# Tuning a nanobody against a protein serine/threonine phosphatase

The starting design was a 124-residue nanobody set against a largely helical surface of a protein serine/threonine phosphatase from Gammaproteobacteria. All structures here were computer-generated, and all effects on binding were predicted from them rather than measured.

Target sequence, possibly a single domain: MRYLSSGFTHRGGTRNHNEDAYLDVGDRGIWVVADGMGGYQAGDVASQLICDTVDSEIRKKDSGKFSVNDLESALLLSNQKIRDYGIRFLDDQTVGSTVVALMMQGRQFHLFWVGDSRCYLAREGRIRQLSKDHSQVAEMVEQGLLDEAEAESHPLSHVITRAVGVDDELRPDYLSGEVKEGDIFLICSDGISKEFNQEELNAFLSVGELEDAGRAIMHSALVKKSKDNITCILVKAELDCYAGFSGENGDDVTIPIYSR

Starting nanobody: QVQLVESGGGLVQPGGSLRLSCAASGFTSGNYIMGWFRQDPGKEREFVAALDWRFGNTAYADSVKGRFTISRDNAKNTLYLQMNNPKPEDTAVYYCARLYYVSVDYPDDPDDYWGQGTQVTVSS

Co-folded model of the target and the binder:
């Protein structure tokens, strides 16, 4: 099994700054999206610290030696680094970020998340959300206080309940499962998920090449004048058992794309 | 790999000034913190000042606030420490560092990179 990926980020239609960050280390099967929050560009620092910490921890290990436990530890370390930064450089100002981290090991996916950035799986013409938002409206729906159909338009729809860098102890949620040929994973910040429902996202992912799908999502969000930063990574699973058509390294190589 | 070369140390009189330089090479992209630490023989290394290379935020030890200024030259990949109005207690070996982590309590991280140090001596 090999994985193709393409990552995209933009400040959005109305924002002057981009506080989102992403990491694409597809040659190691690891992808991260982080949506930063805080005043005075503190969100930029938080989201970038997550991506930089994960990247640094990956690079400390030889190829194939970075484990799922190492990924979790890197996220916990980023939590400490964000808190220490706030104390040292920002007069103890609270800063934070969401995270969604996807890792592949063979035919298994591993997903960690904190906050309301999301991971979707498109499989066999259907899309579903794998992550569960850490948001006030999601908690209200779970408690029966709000219908799921009303959650997106609710006045509190933007309020998250968990973030990296806010609490001393970070406990990311976790999910794992089997990867099948043709699976497409979409990991994104809420600037994507607030602009498009699942049917619209599924339609984008059903058309052609992975990069074209990502460009279409980004361009459509900009046409809608998205109010938030917009970031996504698309990851497609392919079998390599007939590598005679694709060559040994040409289709398996993912070019890393870092947010600036 | 990351290489850090300090210069500019020497003898200075109280109330004078001295500027330390740290030429850096071998950087990778991303967030990193550059800083100055100092150490007397037989004592633990002490934090002096730090600068977030990407975002420009700075931090200082209380003992040097208002007297020392950390700065950078992006074109030369060089970190500076301007030491104004030095005191005899500022006498130490000064080290340039690239820090991957900024713990308030414990700035030691095995992934930090250190220069070889430059001696600053403040007379009498």
């Amino acid at each position: 099994m090999r994985y193709l990926s393409s990552g995209f980020t933009h400040r959005g239609g109305t924002r002057n700054h981009n506080e989102d960050a992403y990491l694409d280390v597809g040659d190691r099967g690891i992808w991260v999206v982080a949506d930063g929050m805080g005043g005075y560009q503190a969100g930029d620092v938080a989201s970038q610290l997550i991506c930089d910490t994960v990247d640094s921890e990956i690079r400390k290990k030889d190829s194939g030696k970075f484990s799922v436990n190492d990924l979790e530890s890197a996220l916990l370390l980023s939590n400490q680094k964000i808190r220490d930064y706030g104390i040292r450089f920002l007069d103890d100002q609270t800063v934070g970020s969401t995270v969604v981290a996807l890792m592949m090991q063979g035919r298994q996916f591993h997903l960690f998340w904190v906050g309301d950035s999301r991971c979707y799986l498109a499989r066999e013409g259907r899309i579903r959300q794998l992550s569960k938002d850490h948001s006030q409206v999601a908690e209200m729906v779970e408690q029966g206080l709000l219908d799921e159909a009303e959650a997106e338009s609710h006045p509190l729809s933007h309020v998250i309940t968990r973030a990296v860098g806010v609490d001393d102890e970070l406990r990311p949620d976790y999910l794992s499962g089997e990867v099948k040929e043709g699976d497409i994973f979409l990991i994104c910040s809420d600037g994507i998920s607030k602009e498009f429902n699942q049917e619209e996202l599924n339609a984008f992912l059903s058309v052609g090449e992975l990069e074209d799908a990502g460009r279409a999502i980004m361009h459509s969000a900009l046409v809608k004048k998205s109010k938030d930063n917009i970031t996504c990574i698309l990851v497609k699973a392919e079998l390599d058992c007939y590598a005679g058509f694709s060559g040994e390294n040409g289709d398996d190589v993912t070019i890393p794309i870092y947010s600036r | 790999q990351v290489q850090l070369v300090e210069s500019g140390g020497g003898l200075v009189q109280p109330g004078g000034s001295l500027r330390l330089s740290c030429a850096a090479s071998g950087f990778t992209s991303g967030n990193y913190i550059m800083g100055w630490f100092r150490q007397d023989p037989g004592k633990e290394r002490e934090f002096v000042a730090a600068l977030d290379w990407r975002f420009g935020n700075t931090a200082y030890a209380d003992s040097v606030k208002g007297r020392f200024t950390i700065s950078r030259d992006n074109a030369k990949n060089t970190l500076y420490l301007q030491m104004n109005n030095p005191k005899p207690e500022d006498t130490a070996v000064y080290y340039c560092a690239r820090l991957y982590y900024v713990s308030v309590d414990y700035p030691d991280d095995p992934d930090d990179y250190w220069g070889q140090g430059t001696q600053v001596t403040v007379s009498s």

Numbering runs sequentially along each chain, without an antibody scheme. The binder's CDR2 loop lay against target D44, V45, Q48, Y85 and F89, while CDR3 reached target S56, K60 and the stretch from K81 to F89. Each candidate was made from, and compared with, the best design so far: the current lead.

## G to M at position 30

This CDR1 swap was predicted to improve binding and became the current lead. Neither side chain held a steady contact, but binder Y100 now reached target K60, and binder Y101 met target L77 and Q80. Any benefit was presumably indirect.

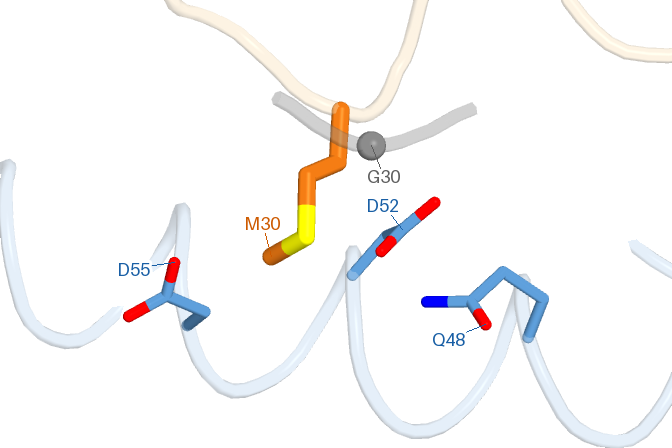
G to M at position 30 near target Q48, D52 and D55, with old side chains gray, new ones orange and target residues blue throughout the close-ups. These views use one predicted model apiece and draw its polar contacts as dashes; the text goes by what most predictions agree on, which may be fewer bonds.

## V to D at position 102

Aspartate in CDR3 was predicted to be harmful. Valine had grazed target D84; its replacement leaned on target K81, while binder Y100 lost its hydrogen bonds to target E57 and K81. A charge here may have disturbed the loop.

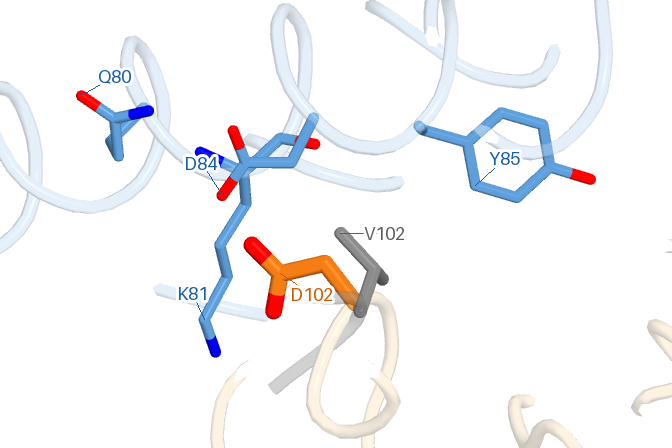
V to D at position 102, with target K81, D84 and Y85.

## N to L at position 57, Y to F at position 100

This candidate was less likely to bind, by the model. Binder L57 touched target Y85 but could not keep asparagine's hydrogen bond. Binder F100, lacking a hydroxyl, lost the bond to target E57 and retained only target S56. Either loss could have mattered.

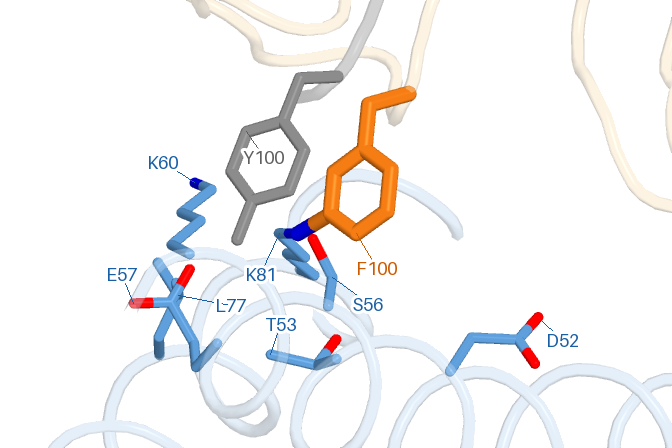
Y to F at position 100, with target S56, E57, K60, L77 and K81.

## D to V at position 52, D to E at position 105

The pair was predicted to be severely damaging, and the model could not place the binder reliably. Binder D52 had hydrogen-bonded to target Y85, whereas binder D105 only brushed target R88. That made position 52 the likelier, though unproven, cause.

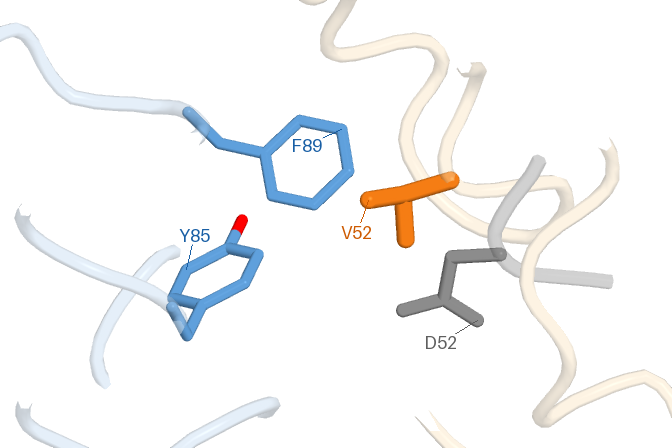
D to V at binder position 52, with target Y85 and F89.

## R to T at position 54, F to V at position 55

These CDR2 swaps were predicted to impair binding greatly, leaving no trustworthy pose. Binder R54 had bonded to target Q48, and binder F55 had covered target D44, V45 and Q48. Shorter side chains probably could not span that patch.

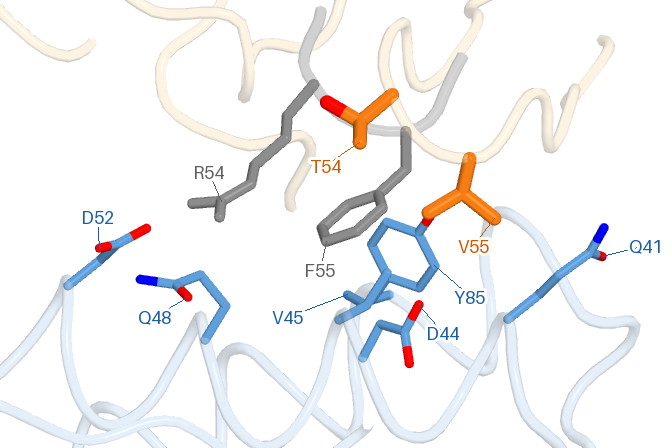
R to T at position 54 and F to V at position 55, with target D44, V45 and Q48.

## Y to A at position 101, D to N at position 105, D to Y at position 111

Together, these were predicted to be harmful. Binder A101 gave up tyrosine's packing against target L77 and Q80 and its hydrogen bond to target D84. Binder Y111 still touched target K60, but without the salt bridge. Position 105 had little contact to lose.

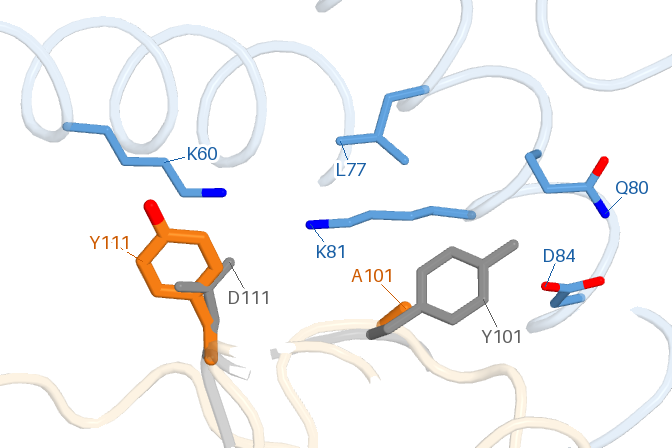
Y to A at position 101 and D to Y at position 111, with target K60, L77, K81 and D84.

## Y to W at position 101, V to L at position 102

This pairing was predicted to be advantageous and became the current lead. Binder W101 kept the hydrogen bond to target D84 and lay against target L77, K81 and D84. Binder L102 reached target R88 and F89, beyond valine's contacts. Larger nonpolar surfaces plausibly fitted better, though neither swap was tested alone.

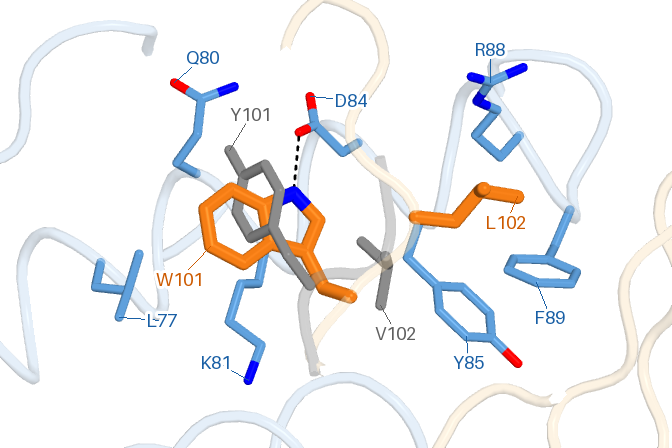
Y to W at position 101 and V to L at position 102, with target L77, K81, D84, R88 and F89.

## M to G at position 30, S to A at position 103, P to F at position 107

The model predicted this combination to be tolerated, without gain, so the current lead stood. Binder A103 preserved serine's backbone hydrogen bond to target R88, which needs no hydroxyl. Positions 30 and 107 had no lasting contact before or after.

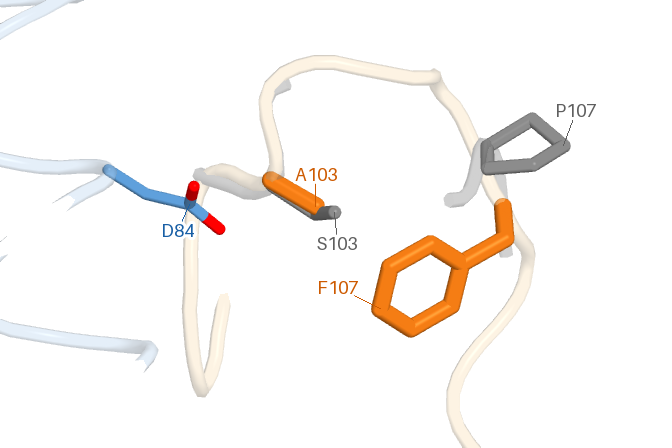
S to A at position 103 and P to F at position 107, with target D84.

## I to A at position 33, A to I at position 50, S to Y at position 103

This candidate was far less likely to bind, by the model. Binder A33 lost target F89, while binder I50 kept it and added target R88. Binder Y103 lost the backbone bond to R88, and binder W101 left target D84. Crowding at position 103 was one possible cause.

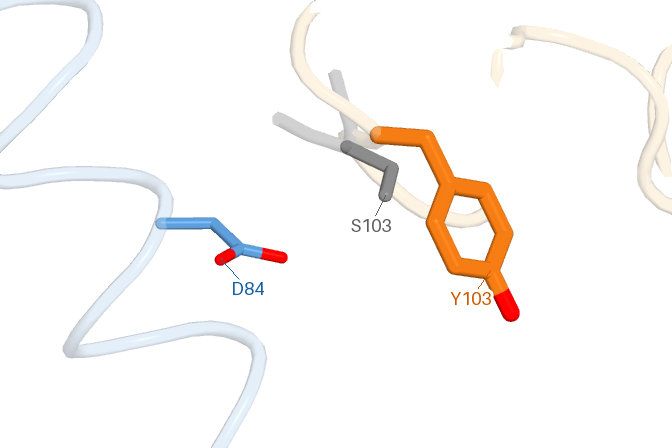
S to Y at position 103, with target D84.

## S to N at position 103

Alone, asparagine was predicted to be highly damaging. It merely grazed target Q80, the backbone bond to target R88 vanished, and binder V104 left target I87. The position appeared to need a very small residue.

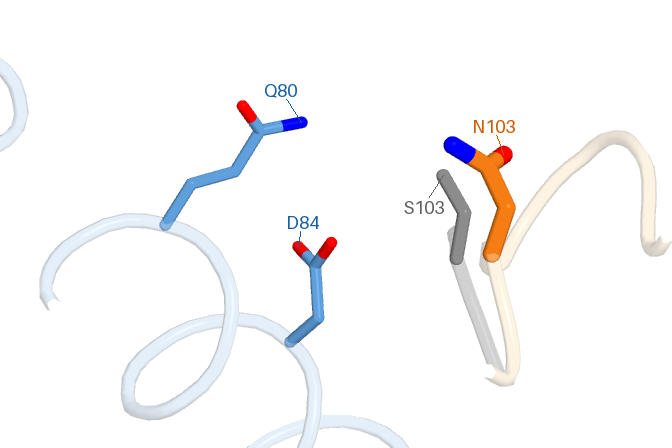
S to N at position 103, with target Q80 and D84.

## A to N at position 59, L to W at position 102, S to N at position 103

These swaps were predicted to impair binding sharply. Binder N59 and W102 gained hydrogen bonds to the target backbone at R88 and K81, respectively. Yet binder N103 traded its backbone bond to R88 for a bond to target D84, and binder V104 again left target I87. The new contacts apparently could not offset N103.

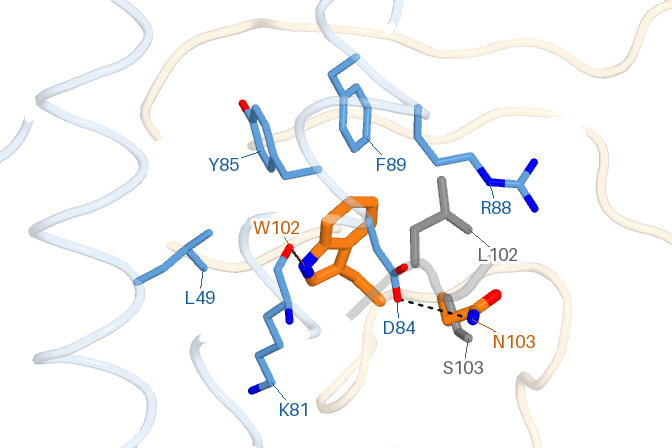
L to W at position 102 and S to N at position 103, with target K81, D84, Y85, R88 and F89.

## P to F at position 107

This swap was predicted to be harmless but no better, and was not kept. Proline had stayed off the target, and phenylalanine only skimmed target R88.

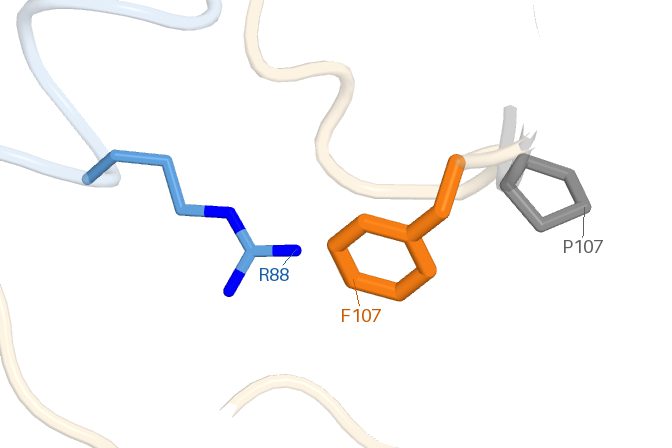
P to F at position 107, with target R88.

## S to A at position 103, P to F at position 107, D to N at position 109

The trio was predicted to be helpful and became the current lead. Binder A103 retained the backbone bond to target R88, while positions 107 and 109 stayed clear of the target. The contacts did not explain the gain, and the swap at 109 was never isolated.

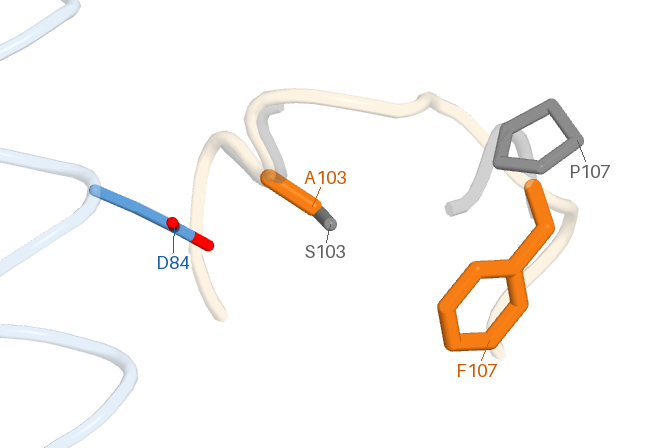
S to A at position 103 and P to F at position 107, with target D84.

## L to D at position 51, F to Y at position 55

Binding was predicted to be impaired by this pair. Binder Y55 bonded to the backbone of target D44 but lost target Q48. Binder D51, like leucine, hardly met target F89, though a charge at this usually inward-facing position may have unsettled CDR2.

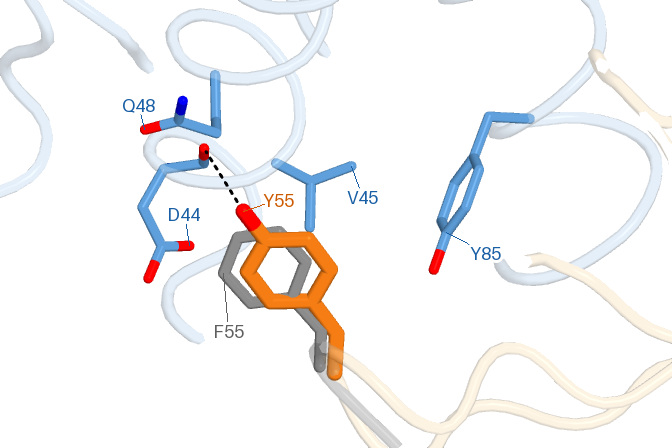
F to Y at position 55, with target D44, V45, Q48 and Y85.

## L to E at position 102

Glutamate was predicted to be very harmful. The pose shifted as binder E102 abandoned target R88 and F89 to bond with target S56 and K81, and binder Y100 lost target S56 and E57. As with aspartate, an acid seemed ill-suited to this greasy spot.

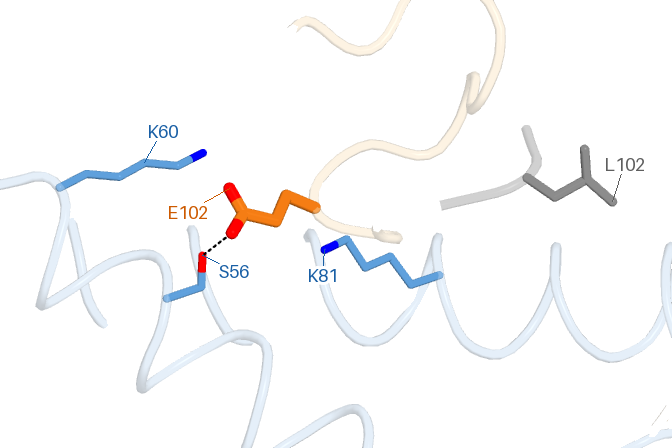
L to E at position 102, with target S56, K60 and K81 and the old binder laid onto the new pose.

## W to L at position 101

With leucine, the candidate was much less likely to bind, by the model. Binder L101 scarcely reached target L77 and lost target K81 and D84, while binder L102 slipped off target R88 and F89. A broad, hydrogen-bonding ring probably steadied the loop.

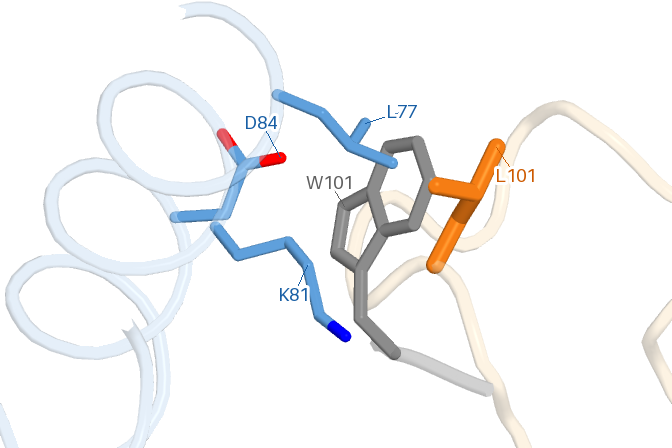
W to L at position 101, with target L77, K81 and D84.

## N to F at position 31, R to T at position 54, F to I at position 55

This combination was predicted to be damaging. Binder F31 added packing against target L49 and Y85, but asparagine's hydrogen bond to target D52 disappeared, as did binder R54's salt bridge there. Binder I55 exchanged target Q48 for Q41. Leaving target D52 without polar partners may have outweighed the added packing.

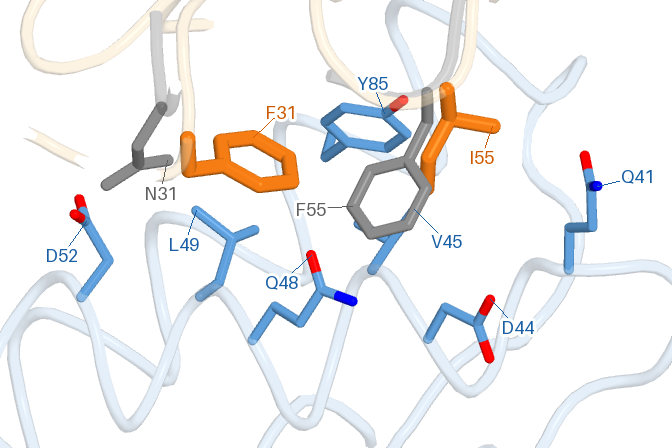
N to F at position 31 and F to I at position 55, with target Q41, Q48, L49, D52 and Y85.

## The resulting design

The best design carried M30, W101, L102, A103, F107 and N109. It was far more likely to bind than the start, by the model, and its predicted interface was confident.

Final sequence: QVQLVESGGGLVQPGGSLRLSCAASGFTSMNYIMGWFRQDPGKEREFVAALDWRFGNTAYADSVKGRFTISRDNAKNTLYLQMNNPKPEDTAVYYCARLYWLAVDYFDNPDDYWGQGTQVTVSS

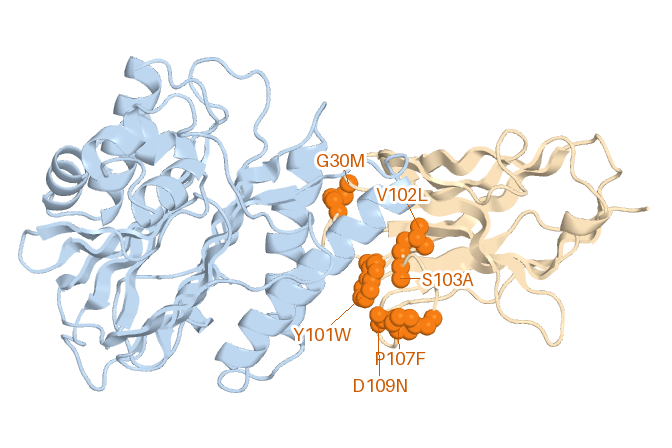
The final complex, with the target pale blue, the binder pale orange and side chains differing from the start as orange spheres.

## What this target wants

The predictions favored a closely fitted CDR3. Binder position 101 preferred a large aromatic that could cover target L77 and K81 and hydrogen-bond to target D84. Position 102 suited leucine against target R88 and F89, and position 103 suited serine or alanine, preserving the backbone bond to R88.

Other preferences were less certain, because they came from combined swaps. Binder Y100 and D111 paired with target E57 and K60, binder D52 and N57 with target Y85, and binder N31 and R54 with target D52. Binder F55 covered target D44, V45 and Q48, and binder I33 met target Y85 and F89.

The predictions argued against acids at binder position 102, a smaller aliphatic residue at 101, larger residues at 103, and shortening 54 and 55 together.